Antibody Fv variants against a Streptomyces SH3 domain-containing protein

The surface this Fv covers on its target, an SH3 domain-containing protein from Streptomyces, centres on a short helix and its flanking loops. It presents a cluster of aspartates beside a patch of aliphatic and aromatic side chains.

Target sequence: MNTRSLTRVAATAAALAATVLIASPTAASAAPAAPRTAPARAALTSVYIWATGVNVRHDGADADCVFYPSRGTCPTVVATVSRTTAQAHCQREGETIRDSGYSNRWWTLVELADGRVGWVNNIYIQGGEKIAGVPDCSW

Starting Fv: VH: QVQLVQSGAEVKKPGASVKVSCKAFGYTSTNKRIHWVRQAPGQGLEWVGWIRLNSGDTNYAQKFQGRVTMTRDTSISTAYMELSRLRSDDTAVYYCARLTFDIFGPTLSAYWGQGTMVTVSS VL: DIQMTQSPSSVSASVGDRVTIACRASQSINGLRNWYQQRPGKAPQLLIYAADKLQSGVPSRFSGSGSGTDFTLTINSLQPEDFATYYCQQSFEGIMTFGGGTKLEIK

Backbone model:
């Protein structure tokens, strides 16, 4: 799936939309049912998770996790990572994490190399309180 | 699509307990939080608490701490709310609710049960 | 804990009128902010989520706005089916907090 393809479609299934060959309105043949395509992905910002033992948290479709990321609203740990890069979808305010004399209220929705997606508090991501180049979540 | 169906109306005396059920139908996951919200006659909506179906974790509004117990049976996708030491001002319709969000839509869906009337009278 | 102040508590209006309902949270948080419509004897139904996003199937005469502590619901050109009670609601750390409600009655 090409993150630069803002209006188009071709083919994948799994945890993300199963994009298929897609006909535009100009196709001469009968169009198939529109595939359940993920929105075209913009190029994601690479971020560096500098700490060790960092929990990546997600609770599927739980709105409380998504709208206010926190240890309490997102108790499910989908991965634990250390000193690694990830791709950032967006960032949003959530629970203020205080650790080792630092604090941060911002959380970033990251995608790991193996495709797992979850929240990481920005205190564990290299950069400022908000991470430069990572957009705010559209919700 | 998800539907929440609640148990029927209850009439109780002061000092008794009541247990209301909320069964989820349709595409569901046990990782879902079920909220309980009540509404006294002529009054507004009041949050009672939530239970997470998969873990059984709960969070109760301070007003109900010590009198409410929420449980679940994951094999039948059902949440329960039990309120003890009932008094007349516990008379209300009790709703269960679930809010879901697809981050790739993005879209929110809100599902409410039909409500269960609990009447507490001598 | 967050308190929600909703005003007015009731409105008497005519079909075709424009009505605005306001809600103020006691704390500025970036939580989930919703508006519900409730008809007598029915469960609440979601109209607006995340302050300004219209739920699927809700007529475009409904709109929401606001951020931080203040958010509003506006109904343009009231229809007979809009006479109901309206509630604002905010979710923060999984806790739902509701406004006191606004009963919208036909004049």

Numbering is sequential along each chain and follows no antibody scheme. However plausible they look, the structures and binding effects here are all computed, not measured.

At the outset, heavy-chain Arg33, His35 and Arg52 face the aspartates, heavy-chain Phe101 and Ile103 lie on the hydrophobic patch, and the light chain covers target Phe67 and Tyr68. Each step mutates the current lead, the best design so far, and is compared with it.

1. We begin with light-chain N30K and E93P together: predicted binding holds about level. Lys30 keeps the backbone hydrogen bond to target Arg92 and adds a salt bridge to target Glu93. Pro93 still rests against target Tyr68 but loses the glutamate's hydrogen bond to it. Gain and loss may cancel, though the pose also shifts and neither mutation is tested alone. The starting design remains the lead.

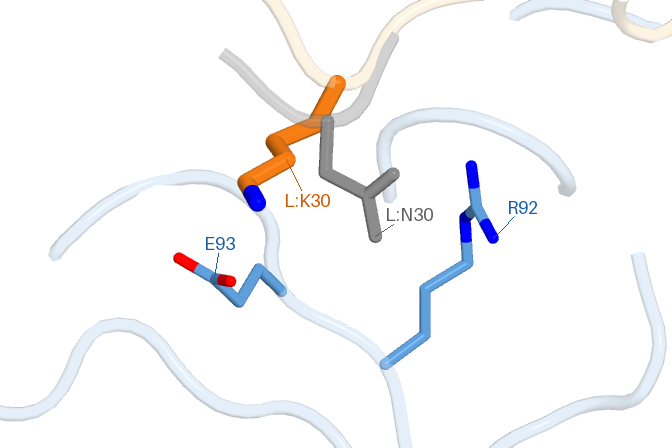
Light-chain N30K, with the old side chain in gray, the new one in orange, and target Arg92 and Glu93 in blue. These views use one predicted model apiece and draw its polar contacts as dashes; some don't hold up in repeat predictions, and the text doesn't count them.

2. Versus the current lead, heavy-chain F101Q is predicted to bind worse. Phe101 lies against target Ala63, Val66, Phe67 and Trp139, and makes a main-chain hydrogen bond with target Ala61. With glutamine, the Fv can no longer be placed reliably. A polar amide is probably a poor substitute for a ring in such greasy surroundings, and Phe101 stays.

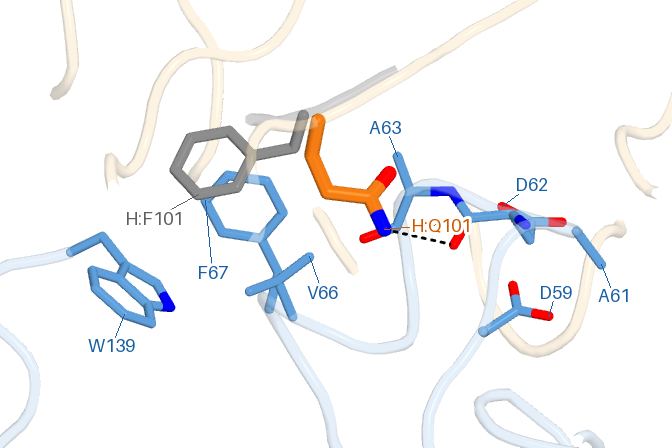
Heavy-chain F101Q with target Asp59, Ala61, Asp62, Ala63, Val66, Phe67 and Trp139.

3. Applied together, heavy-chain K32Y and R33Q are predicted to be roughly neutral. Lys32 only grazes target Ala61 and Asp62, and Tyr32 finds no stable partner. Arg33 forms salt bridges with target Asp62 and Asp64, which Gln33 merely brushes. One would expect that loss to hurt; the pose shifts, but the contacts do not explain the tolerance. Neither mutation is kept.

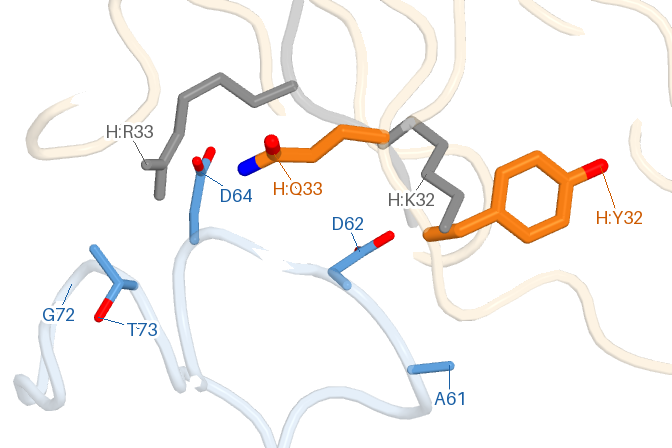
Heavy-chain K32Y and R33Q with target Ala61, Asp62, Asp64, Gly72 and Thr73.

4. The heavy-chain T100V variant's modelled binding parallels that of the current lead. Thr100 skims target Ala61 and Ala63, while valine, in a shifted pose, skims only Ala61. Exchanging a hydroxyl for a methyl presumably matters little where contact is so light. The lead is unchanged.

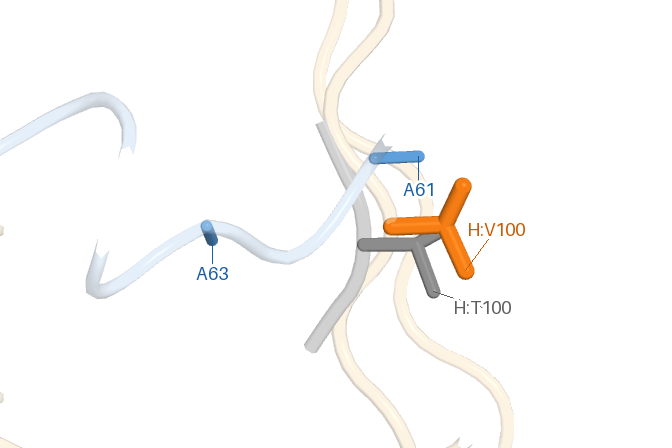
Heavy-chain T100V beside target Ala61 and Ala63.

5. When it comes to heavy-chain I103V with light-chain F92Y, predicted binding gets better. Val103 sits against target Val66 and Trp139 just as isoleucine does, and Tyr92 takes over the phenylalanine's contact with target Tyr68. Both swaps preserve the character of the side chain, and the unchanged partners do not reveal which one helps or why. The pair goes forward as the new lead.

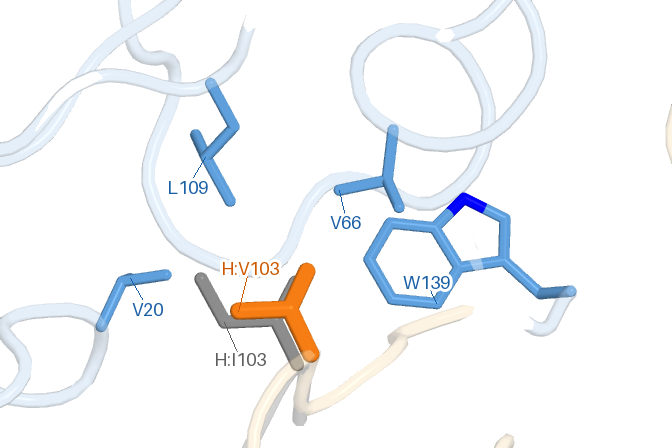
Heavy-chain I103V, with the old binder laid onto the new pose, near target Val20, Val66, Leu109 and Trp139.

6. The computed effect of light-chain M96W on binding is strongly positive. Met96 has no lasting contact with the target, whereas tryptophan, with its indole NH, hydrogen-bonds to target Asp64. Light-chain Ser91 now bonds to that aspartate too, heavy-chain Arg33 gains a salt bridge to target Asp59, and heavy-chain Asn31 gains a hydrogen bond to target Thr76. The large, rigid ring seems both to supply a donor for the carboxylate and to settle the surrounding interface. Trp96 joins the lead.

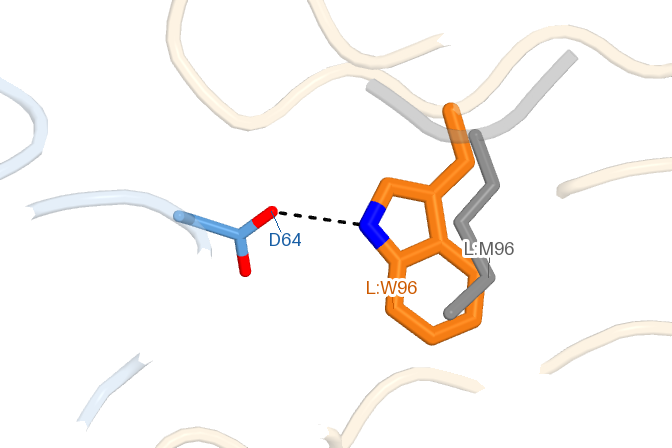
Light-chain M96W beside target Asp64.

7. Next is light-chain E93Q: predicted binding worsens. In the current lead, light-chain Glu93 leans on target Tyr68 without its original hydrogen bond. Glutamine keeps the contact and makes such a bond, so the contacts alone would suggest a gain. Since the side chains are nearly the same shape, the lost negative charge may be what matters in this background. Glutamate is retained.

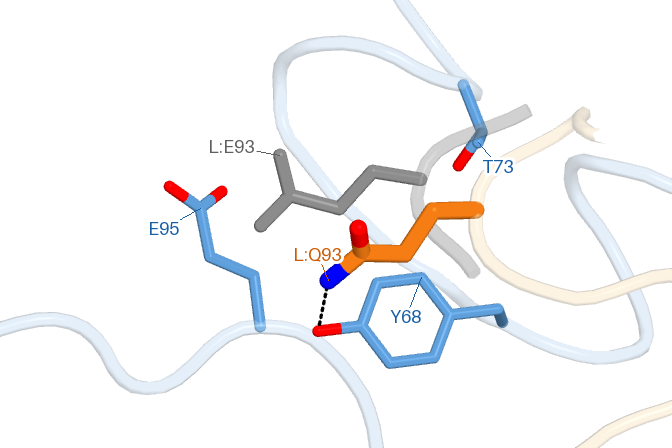
Light-chain E93Q with target Tyr68, Thr73 and Glu95.

8. Against the current lead, light-chain R33S is predicted to bind far worse. This arginine sits close to target Arg92, an apparently unfavorable pairing of like charges, and serine makes no consistent contact. Elsewhere, light-chain Leu32, Tyr49 and Lys53 pick up contacts with target Tyr68, Phe67 and Trp139, respectively. However, the links from heavy-chain Asn31 to target Thr76, heavy-chain Arg33 to target Asp59 and light-chain Asn30 to target Arg92 all disappear. Light-chain Arg33 may therefore support the geometry those polar contacts need, and it stays.

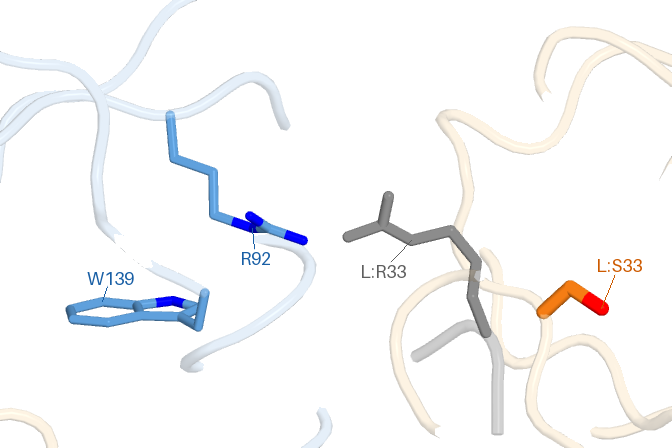
Light-chain R33S with target Arg92 and Trp139.

9. Applied to this binder, heavy-chain F101H with light-chain E93Y is predicted to be severely detrimental. In the lead, Phe101 covers the hydrophobic patch and light-chain Glu93 meets target Tyr68; the double mutant yields no trustworthy bound arrangement. Histidine's polarity could be the trouble, echoing glutamine in step 2, but the tyrosine may contribute as well. Both are dropped.

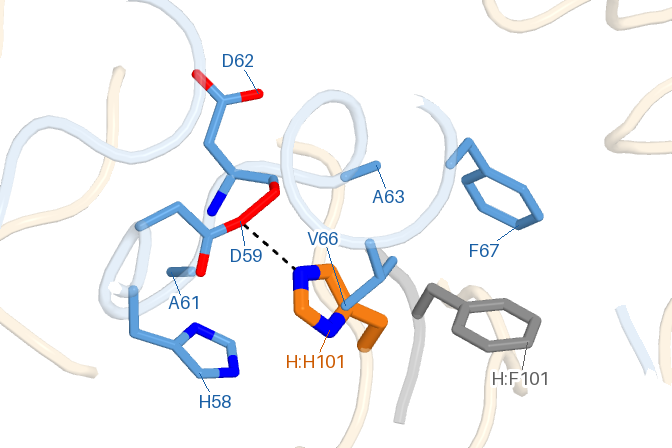
Heavy-chain F101H with target His58, Asp59, Ala61, Asp62, Ala63, Val66 and Phe67.

10. The light-chain L32V variant about matches the current lead in computed binding. Both leucine and valine touch target Phe67, so the shorter hydrophobe appears sufficient. A hydrogen bond from heavy-chain Arg52 to target Thr76 is lost at no evident cost. The lead keeps Leu32.

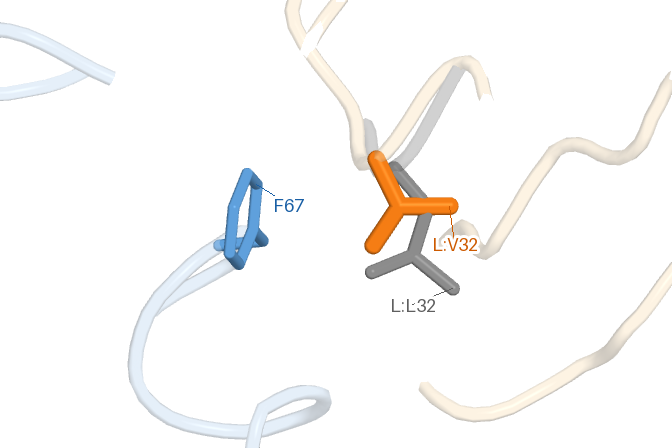
Light-chain L32V, with the old binder laid onto the new pose, beside target Phe67.

11. With light-chain E93L, modelled binding gets much worse. Leucine still lies against target Tyr68, but light-chain Trp96 loses its hydrogen bond to target Asp64. Heavy-chain Arg33 gains packing against that aspartate while losing its salt bridge to target Asp59, and heavy-chain Arg52 lets go of target Thr76. As in step 7, removing the glutamate is costly, perhaps through an effect on how the Fv sits. The charge is not an absolute requirement, since proline is tolerated alongside N30K in the starting background. The mutation is discarded.

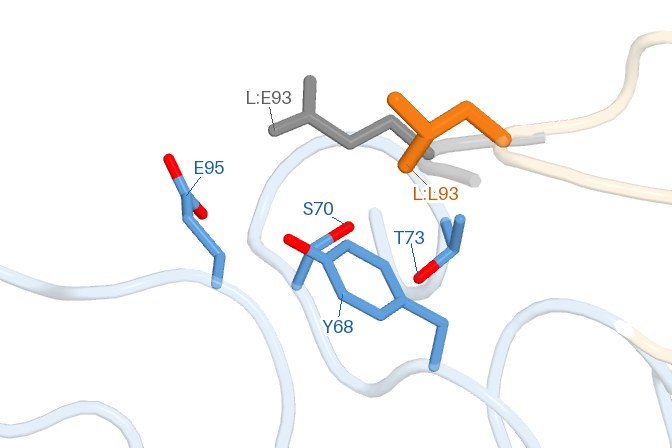
Light-chain E93L with target Tyr68, Ser70, Thr73 and Glu95.

12. The predicted effect of heavy-chain R33K on binding is positive. Arginine spreads its salt bridges over target Asp59, Asp62 and Asp64, while lysine pairs with Asp62 and Asp64 and lies snugly against both. Heavy-chain Arg98 gains a salt bridge to target Asp62, and heavy-chain Arg52 bonds to the backbone of target Gly72, although it and heavy-chain Asn31 lose their bonds to target Thr76. The slimmer cation may leave its neighbors more room around the acidic cluster. This variant becomes the lead.

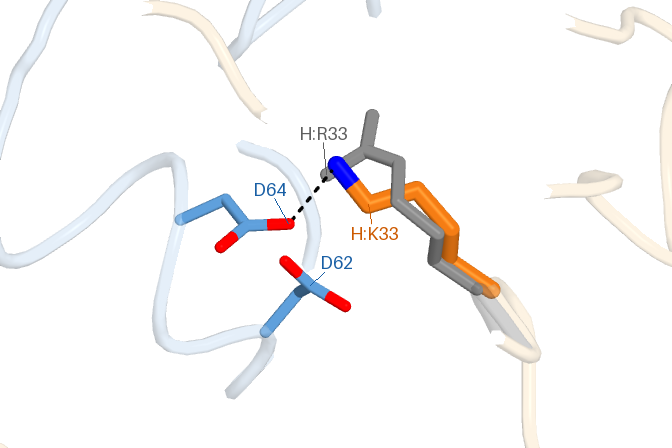
Heavy-chain R33K, with the old binder laid onto the new pose, beside target Asp62 and Asp64.

13. Here the mutation is light-chain Y92F, a return to the starting residue: predicted binding holds. Either ring sits against target Tyr68, so the hydroxyl looks dispensable. That points to heavy-chain I103V as the likelier source of the gain in step 5, though the background has since changed. Tyr92 remains.

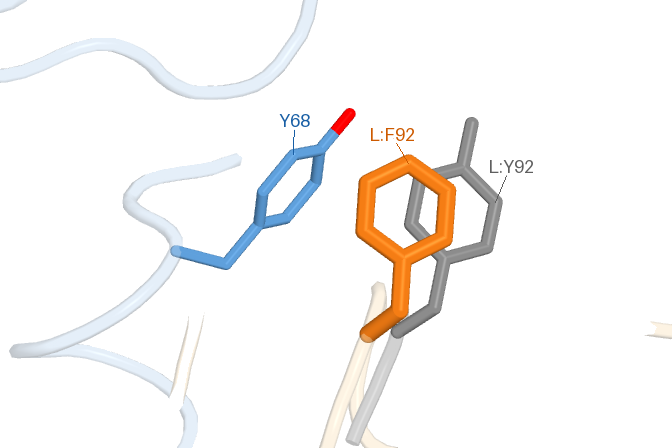
Light-chain Y92F beside target Tyr68.

14. Compared with the current lead, heavy-chain F101M is expected to bind about equally well. Methionine preserves the main-chain hydrogen bond with target Ala61 and the contacts with target Ala63, Val66, Phe67 and Trp139. Taken with the glutamine and histidine variants, this suggests that the site needs nonpolar bulk more than aromaticity. The lead keeps Phe101.

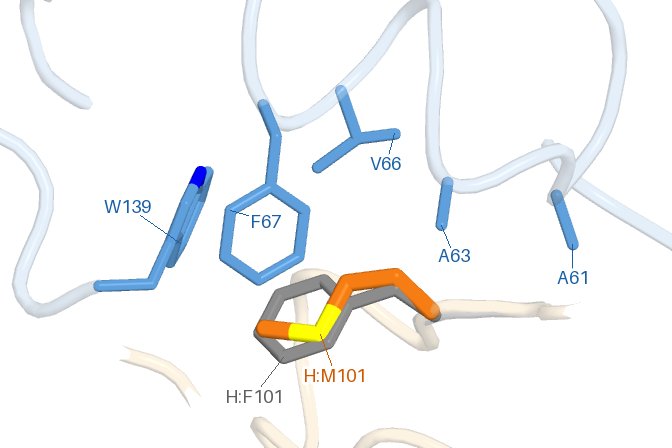
Heavy-chain F101M with target Ala61, Ala63, Val66, Phe67 and Trp139.

The best design overall is the lead from step 12, carrying heavy-chain R33K and I103V with light-chain F92Y and M96W. It is predicted to bind far better than the start, and its interface is modelled with confidence.

Final Fv: VH: QVQLVQSGAEVKKPGASVKVSCKAFGYTSTNKKIHWVRQAPGQGLEWVGWIRLNSGDTNYAQKFQGRVTMTRDTSISTAYMELSRLRSDDTAVYYCARLTFDVFGPTLSAYWGQGTMVTVSS VL: DIQMTQSPSSVSASVGDRVTIACRASQSINGLRNWYQQRPGKAPQLLIYAADKLQSGVPSRFSGSGSGTDFTLTINSLQPEDFATYYCQQSYEGIWTFGGGTKLEIK

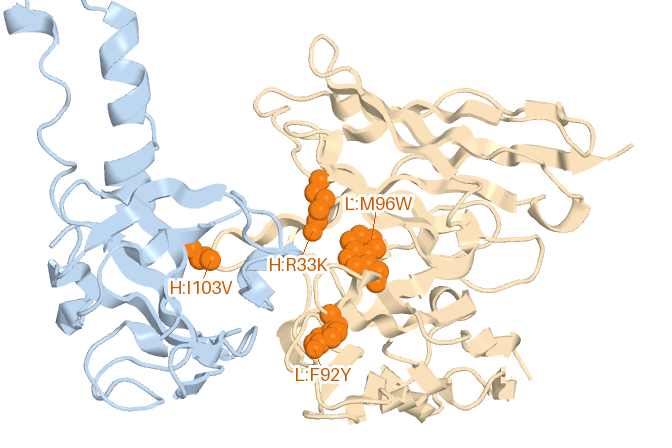
The whole final complex, with the target in pale blue, the binder in pale orange and the side chains that differ from the start as orange spheres.

For the target's aspartates, the predictions favor cations and hydrogen-bond donors. Heavy-chain Lys33, Arg52 and Arg98 supply the charge, with lysine preferred to arginine at 33, although an earlier double mutant tolerates glutamine there. Heavy-chain His35 and light-chain Ser91 and Trp96 converge on target Asp64, and the tryptophan brings the largest predicted gain.

For the hydrophobic patch, they favor a large nonpolar residue at heavy-chain 101, either phenylalanine or methionine, and probably valine at heavy-chain 103. Leucine or valine at light-chain 32 suits target Phe67, and tyrosine or phenylalanine at light-chain 92 suits target Tyr68. They argue against polar side chains at heavy-chain 101, glutamine or leucine in place of light-chain Glu93, and serine in place of light-chain Arg33. Those two light-chain residues appear to matter more than their direct contacts suggest.